# A Nanobody on a Phage Endonuclease: Reading the Interface

## The target and its site

The target is an endonuclease from Coetzeevirus, and the sequence shown may be only one domain of it. Endonucleases cut nucleic acid strands at internal positions.

Target sequence: MTFWLPIKGYKNYEVSEDGRIRSIDRVVKSANGQKRHYAGRELSQSMSAGYASVFLSENDKGRTMYVHTAVAEAFNRKPYGSKGHRLVVKHIDGDRTNNHASNLEWSVWKPSRVDRVPRTGFSVYVVNTGKTYPSIRAAARATGVSAQQIKDVIKHGGTANGIAFMKGDNND

The binder is a nanobody, a single antibody domain that recognises its target mainly through three loops, CDR1, CDR2 and CDR3.

Starting binder sequence: EVQLVESGGGLVQAGGSLRLFCAASGFTYDNYYDAWLRQAPGKRREWVALIWDDGTLAYADSVKDRFTISRDNAKNTVSLQMNSLKPEDTAIYFCARIVDVDLILWGQGTQVTVSS

Residues are numbered sequentially along each chain, not by an antibody scheme. All structures and binding outcomes here come from computation; none has been measured.

The modelled site has an oily side and a polar side. On the oily side, the target's F3, L5 and P6 meet the binder's L37, W47, L50, W52, A58, I98, I104 and W106. Close by, the target's K8 forms a salt bridge with the binder's D54. On the polar side, the target's stretch from E73 to K83 faces CDR1 and part of CDR3. Each variant below is compared with the working design, which changes only when a variant is predicted to bind better.

## Across the three loops

Could you describe how the D30L + W52D + T56D + V101M variant fares against the working design?

Prediction: it fares far worse, so the working design stays as it is. In CDR1, D30 packs against the target's Y80, its side chain hydrogen-bonds to the backbone of G81, and its own backbone hydrogen-bonds to K83. In CDR2, W52 covers P6, I7 and K8, while T56 rests on K8. In CDR3, V101 pairs backbone to backbone with F75 and packs on A101 and S102. With the mutations in place, the model finds no trustworthy placement, so there are no new contacts to read. One possible factor is that leucine cannot replace D30's side-chain hydrogen bond, but four mutations arrive together and none can be singled out.

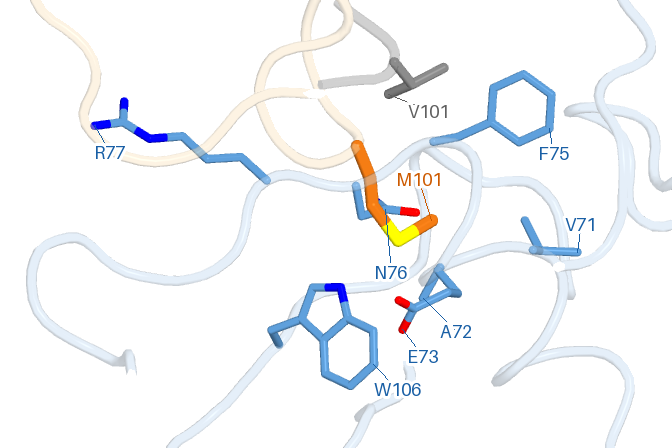
V101M from the first variant, laid onto the earlier design's pose, with the old side chain in gray, the new one in orange and target residues including F75, N76 and R77 in blue. The close-ups each come from a single predicted structure, whose polar contacts are dashed; only those that persist from model to model count as bonds in the text.

Suppose someone swaps in D30K + A58S + I98R + V99I. Is that an upgrade for binding?

Prediction: no, a large downgrade, and the working design is kept. Besides D30's contacts, the starting residues here give A58 packing on the target's P6, I98 packing on L5, and V99 both packing on R77 and pairing with it backbone to backbone. Again the model settles on no reliable pose. A likely contributor is I98R, since a charged arginine suits oily L5 poorly, though the other three mutations may share the blame.

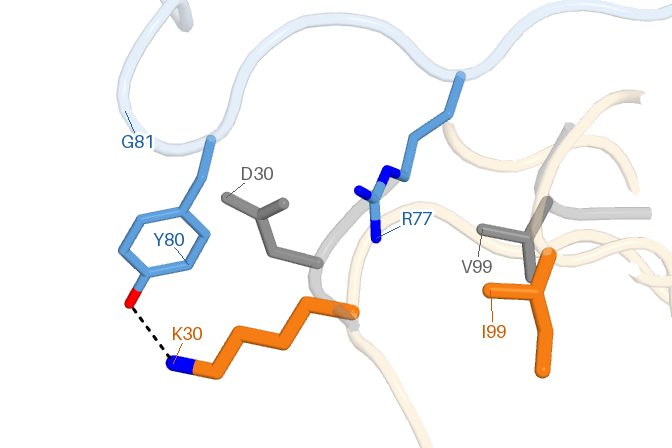
D30K and V99I, shown with the target's R77, Y80 and G81.

## CDR1 and the stretch from R77 to K83

How does Y29D alter the way the binder recognises the target?

Prediction: recognition is about unchanged, and the mutation is not carried forward. Y29 sits in CDR1 with its ring packed on the target's R77. D29 gives up that packing and forms a salt bridge with the same arginine. The two contacts may be worth roughly the same, because R77 can stack against an aromatic ring or pair with a negative charge.

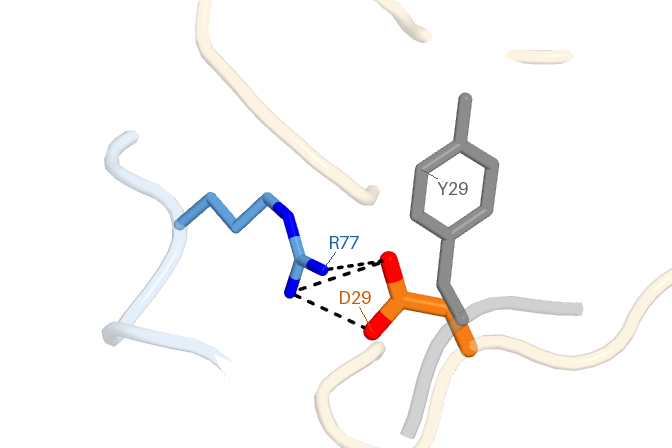
Y29D beside the target's R77.

Is binding gained or reduced with D30Q + D54E + I98L + D100P?

Prediction: sharply reduced, so the working design remains in place. D30 makes the Y80, G81 and K83 contacts already described, D54 holds its salt bridge with the target's K8, I98 packs on L5, and D100 in CDR3 packs on N76 and R77. No dependable pose emerges for the variant. D54E keeps the charge and I98L keeps the oily character, so those two look mild on paper. D30Q removes a negative charge near K83, which may hurt, but the variant does not isolate it.

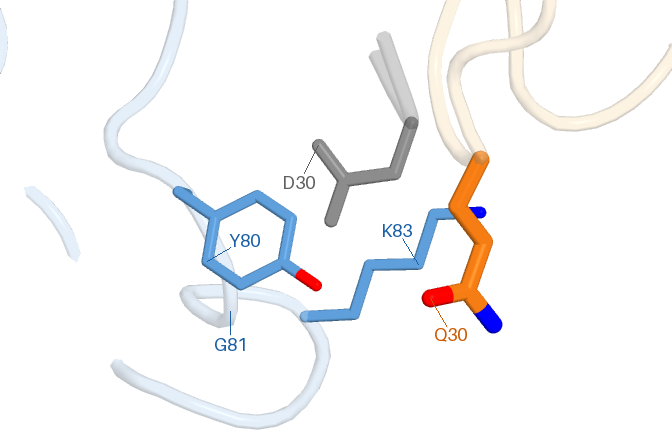
D30Q laid onto the earlier design's pose, near the target's Y80, G81 and K83.

Should Y29Q be avoided?

Prediction: not necessarily; it is about neutral, and the working design does not change. Q29 replaces the tyrosine's packing on the target's R77 with a hydrogen bond to it. Elsewhere, W52 leaves P6 and I7 and packs on E73 and A74 instead. The likely reason for the even result is that a polar glutamine can still engage R77, much as the aspartate does.

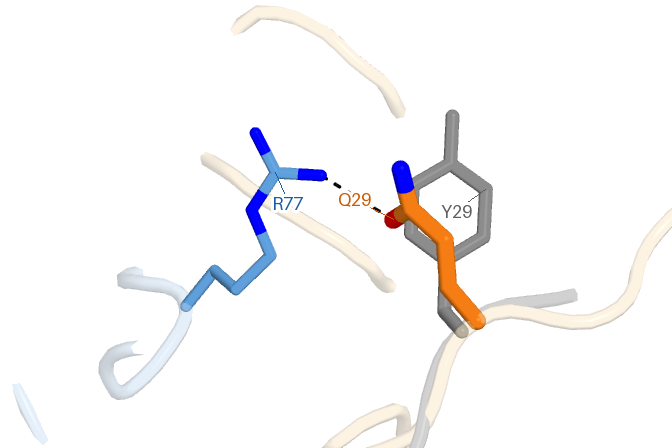
Y29Q beside the target's R77.

Would N31F + Y33D + D54N + V99L make the binder better?

Prediction: probably not; it looks far worse, and nothing is carried forward. In CDR1, N31 packs on the target's K78 and its side chain hydrogen-bonds to the backbone of P79. Y33 packs on E73 and A74 and hydrogen-bonds to the backbone of E73. D54 pairs with K8, and V99 lines up with R77. The variant has no believable pose. Y33D may be part of the trouble, since it puts a negative charge beside the already negative E73, but the four mutations cannot be separated.

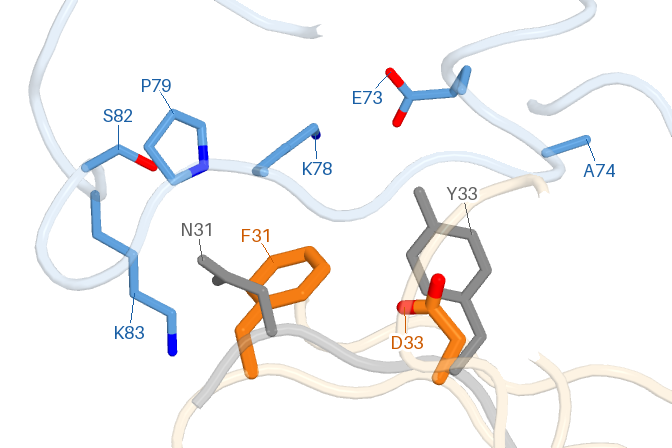
N31F and Y33D laid onto the earlier design's pose, around the target's E73, A74, K78 and P79.

## The middle of CDR1 and the E73 to P79 stretch

How does the Y33K variant fare against the target compared with the working design?

Prediction: it fares far better, and K33 becomes part of the working design. Y33 packs on the target's E73 and A74, with one hydrogen bond to the backbone of E73. K33 still packs on A74, and its side chain hydrogen-bonds to the backbones of both E73 and N76. The cost is W47's packing on L5. This is a single mutation, so the predicted gain belongs to it. Lysine's positive charge probably suits the neighborhood of acidic E73, although the model shows no salt bridge between them.

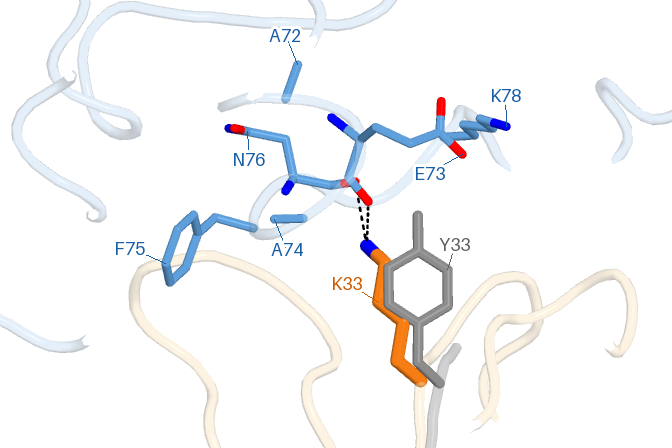
Y33K among the target's E73, A74, F75 and N76.

Suppose someone swaps in N31L. Is that an upgrade?

Prediction: no, more of a wash, so N31 stays. In the working design, N31's side chain hydrogen-bonds to the backbones of the target's K78 and P79 and packs on K78. L31 keeps only the packing, as an oily side chain cannot hydrogen-bond. Meanwhile W47 regains its contact with L5, which may help make up the difference.

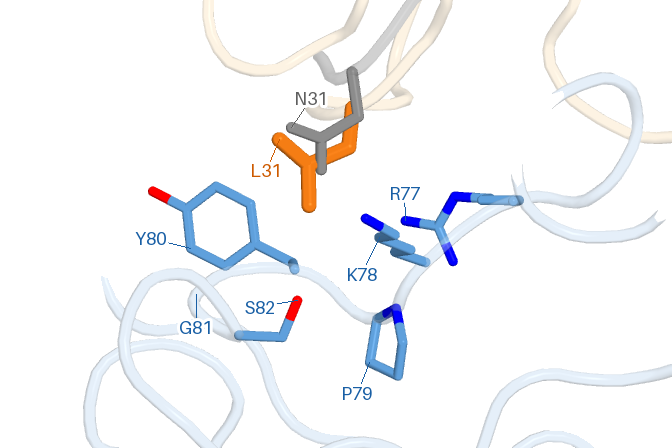
N31L near the target's K78, P79 and Y80.

How does N31Y + L50I + W52L + D100S change recognition of the target?

Prediction: recognition worsens greatly, and the working design stands. Before the change, N31 holds K78 and P79, L50 in CDR2 packs on P6, and D100 packs on R77. W52 packs on P6 and K8 and hydrogen-bonds to the backbone of E73. Afterwards the model offers no placement worth trusting. The old contacts do not explain so large a drop: L50I is a mild swap, and position 31 accepts leucine when changed alone.

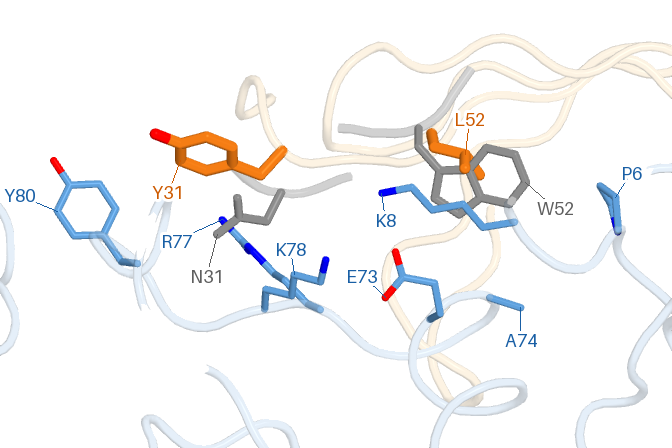
N31Y and W52L, with target residues including P6, K8, E73 and K78.

## CDR3 against F3, F75 and the A101 to E105 stretch

Is binding gained or reduced with I104K?

Prediction: neither; it is about unchanged, and I104 is kept. I104 lies near the end of CDR3 and packs on the target's F3. K104 still packs there and adds a salt bridge with the target's E17. The new charge pairing may be offset by the cost of placing a charged side chain where an oily one met F3.

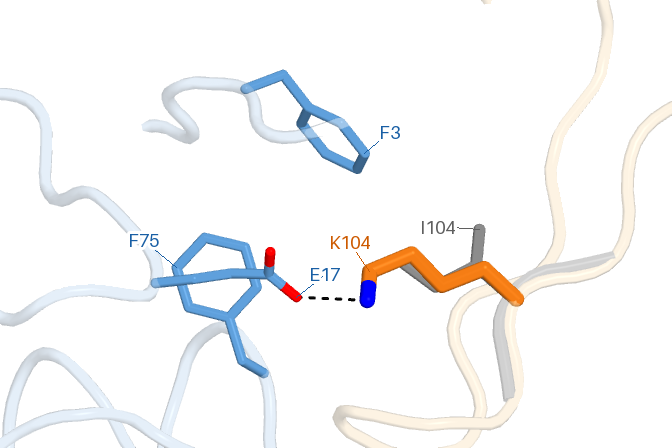
I104K with the target's F3, E17 and F75, the old binder laid onto the new pose.

Should I98F + D100G + V101I + D102G be avoided?

Prediction: no, it improves binding, and all four mutations join the working design. F98 packs on the target's F75 as well as L5, where I98 reached only L5. G100 replaces D100's packing on R77 with a backbone-to-backbone hydrogen bond. I101 gives up V101's backbone pairing with F75 and its contact with A101, but packs on I92, S102 and E105. D102 had no steady contact, while G102's backbone hydrogen-bonds to N76.

The binder also shifts its pose. Y32 now packs on R77, K33 hydrogen-bonds to the backbone of A74, and W47 returns to L5, while N31 loses its contacts with K78 and P79. Phenylalanine's larger aromatic surface may help at position 98, but the credit belongs to the set.

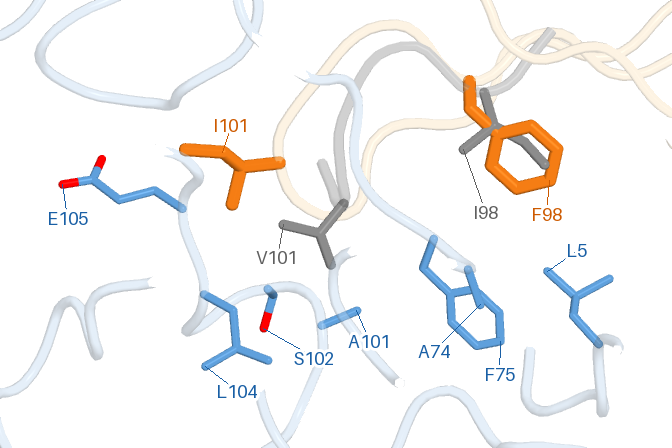
I98F and V101I around the target's L5, F75, S102 and E105, the old binder laid onto the new pose.

## CDR1 and CDR3 together

Would Y29D make this binder better?

Prediction: probably not; it looks about unchanged, so Y29 stays. In the shifted pose, Y29 has no steady contact with the target. D29 forms a salt bridge with R77 and packs on Y80, yet the prediction barely moves. The contacts alone do not explain why these additions bring no gain.

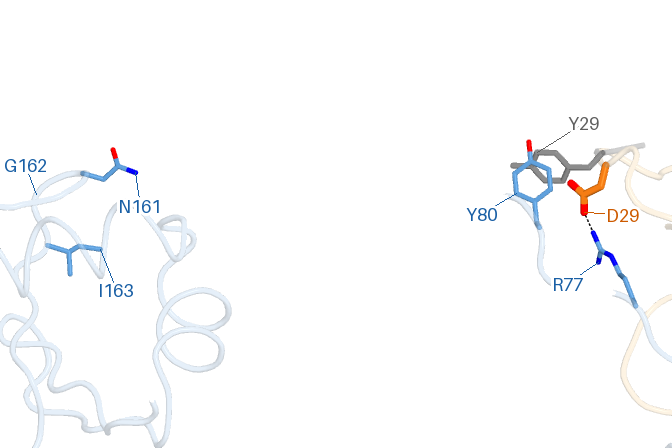
Y29D near the target's R77 and Y80.

How does Y29F + G100D + I101V + I104M fare against the working design?

Prediction: it fares worse, and the working design is retained. F29 gains packing on the target's R77 and Y80, and M104 still packs on F3. However, D100 loses the backbone pairing with R77 and only grazes F75 and N76, while V101 keeps S102 but loses I92 and E105. The pose shifts again: N31 regains a hydrogen bond to the backbone of K78, and W106 comes away from F3. Valine's smaller size may explain its shorter reach, but the overall drop cannot be assigned to one mutation.

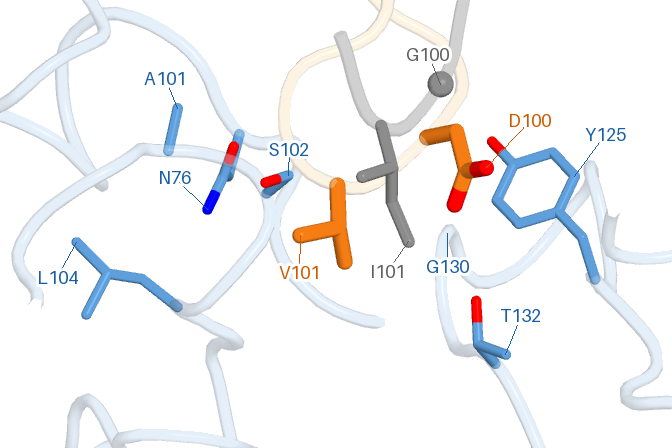
G100D and I101V, with target residues including N76, A101, S102 and L104.

Suppose someone swaps in Y32D + W52N + I101N + I104M. Is that an upgrade for binding?

Prediction: no, it comes out about even, and none of the four is adopted. D32 replaces Y32's packing on the target's R77 with a salt bridge. N52 loses P6 and the hydrogen bond to E73's backbone, and has only a faint contact with K8. N101 trades I92 and E105 for packing on N76 and a side-chain hydrogen bond to the backbone of L104, keeping S102. M104 stays on F3.

Around them, N31 hydrogen-bonds to P79's backbone, and the binder's D53 packs on K78 but sits near like-charged E73. T56 loses K8 and A58 loses P6. The new polar contacts, including the charge pairing with R77, may roughly balance the lost packing.

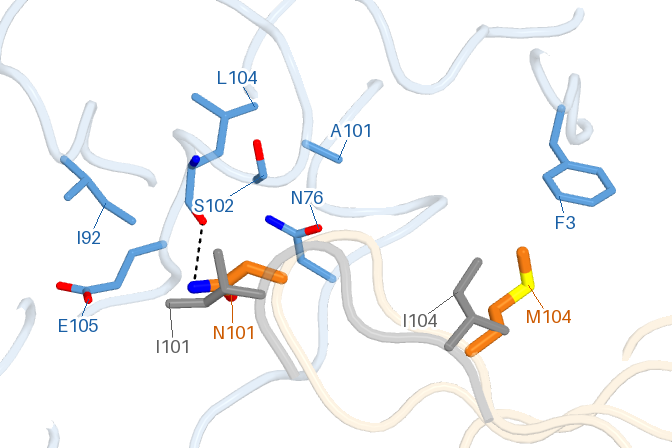
I101N and I104M, with target residues including F3, N76, S102 and L104.

How does G102N alter recognition?

Prediction: recognition is about unchanged, and G102 remains. N102 keeps the backbone hydrogen bond to the target's N76, packs on A101 and S102, and hydrogen-bonds to S102. I101 meanwhile exchanges I92 for N76. The extra polar contacts may be offset by that lost oily one.

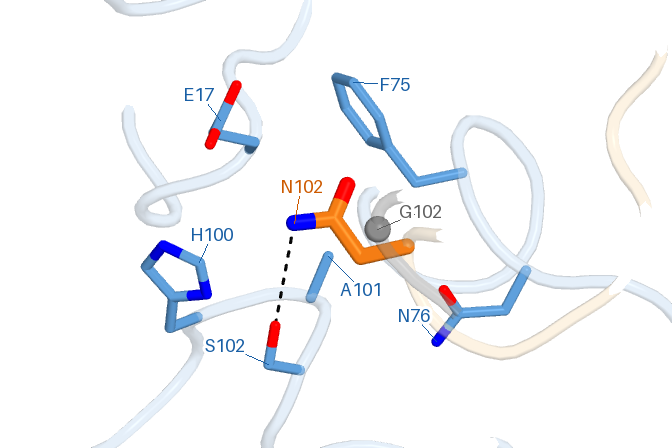
G102N near the target's N76, A101 and S102.

## The final design

The best design overall is the starting nanobody carrying Y33K + I98F + D100G + V101I + D102G. It is predicted to bind far better than the start.

Final binder sequence: EVQLVESGGGLVQAGGSLRLFCAASGFTYDNYKDAWLRQAPGKRREWVALIWDDGTLAYADSVKDRFTISRDNAKNTVSLQMNSLKPEDTAIYFCARFVGIGLILWGQGTQVTVSS

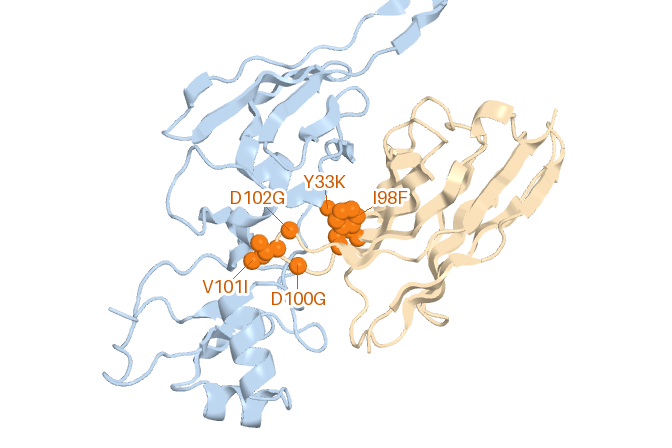
The whole final complex, with the target in pale blue, the binder in pale orange and the side chains that differ from the start as orange spheres.

## What this target wants from a binder

The predictions favor a lysine at position 33 most clearly, because that mutation was tested alone. It reaches the backbone around E73 and brings a positive charge to an acidic spot. A negative charge there looks unwise, though Y33D was tried only in company.

The target's F3, L5 and P6 favor oily and aromatic partners: L37, W47, L50, W52, A58, F98, I104 and W106 in the final design. Position 104 is flexible, since lysine is neutral there. Position 98 seems to suit phenylalanine, while arginine and leucine appear only in failing groups. W52 is less settled, since aspartate and leucine sit in failing groups but asparagine in a neutral one.

The target's R77 accepts several kinds of partner. Tyrosine, aspartate and glutamine at position 29 come out about equal, and D32 appears in a neutral group. The target's K8 is matched by the acidic D54, which is sensible to keep, although its replacements were never tested alone.

In CDR3, G100, I101 and G102 work as a set with F98, and their separate shares are unknown. G102N alone is neutral, and the group that reverses positions 100 and 101 is worse.

The main caution concerns D30. Leucine, lysine and glutamine there all belong to variants that lose a reliable pose, so the predictions favor leaving it alone, even though no test isolates it and it makes no listed contact in the final pose.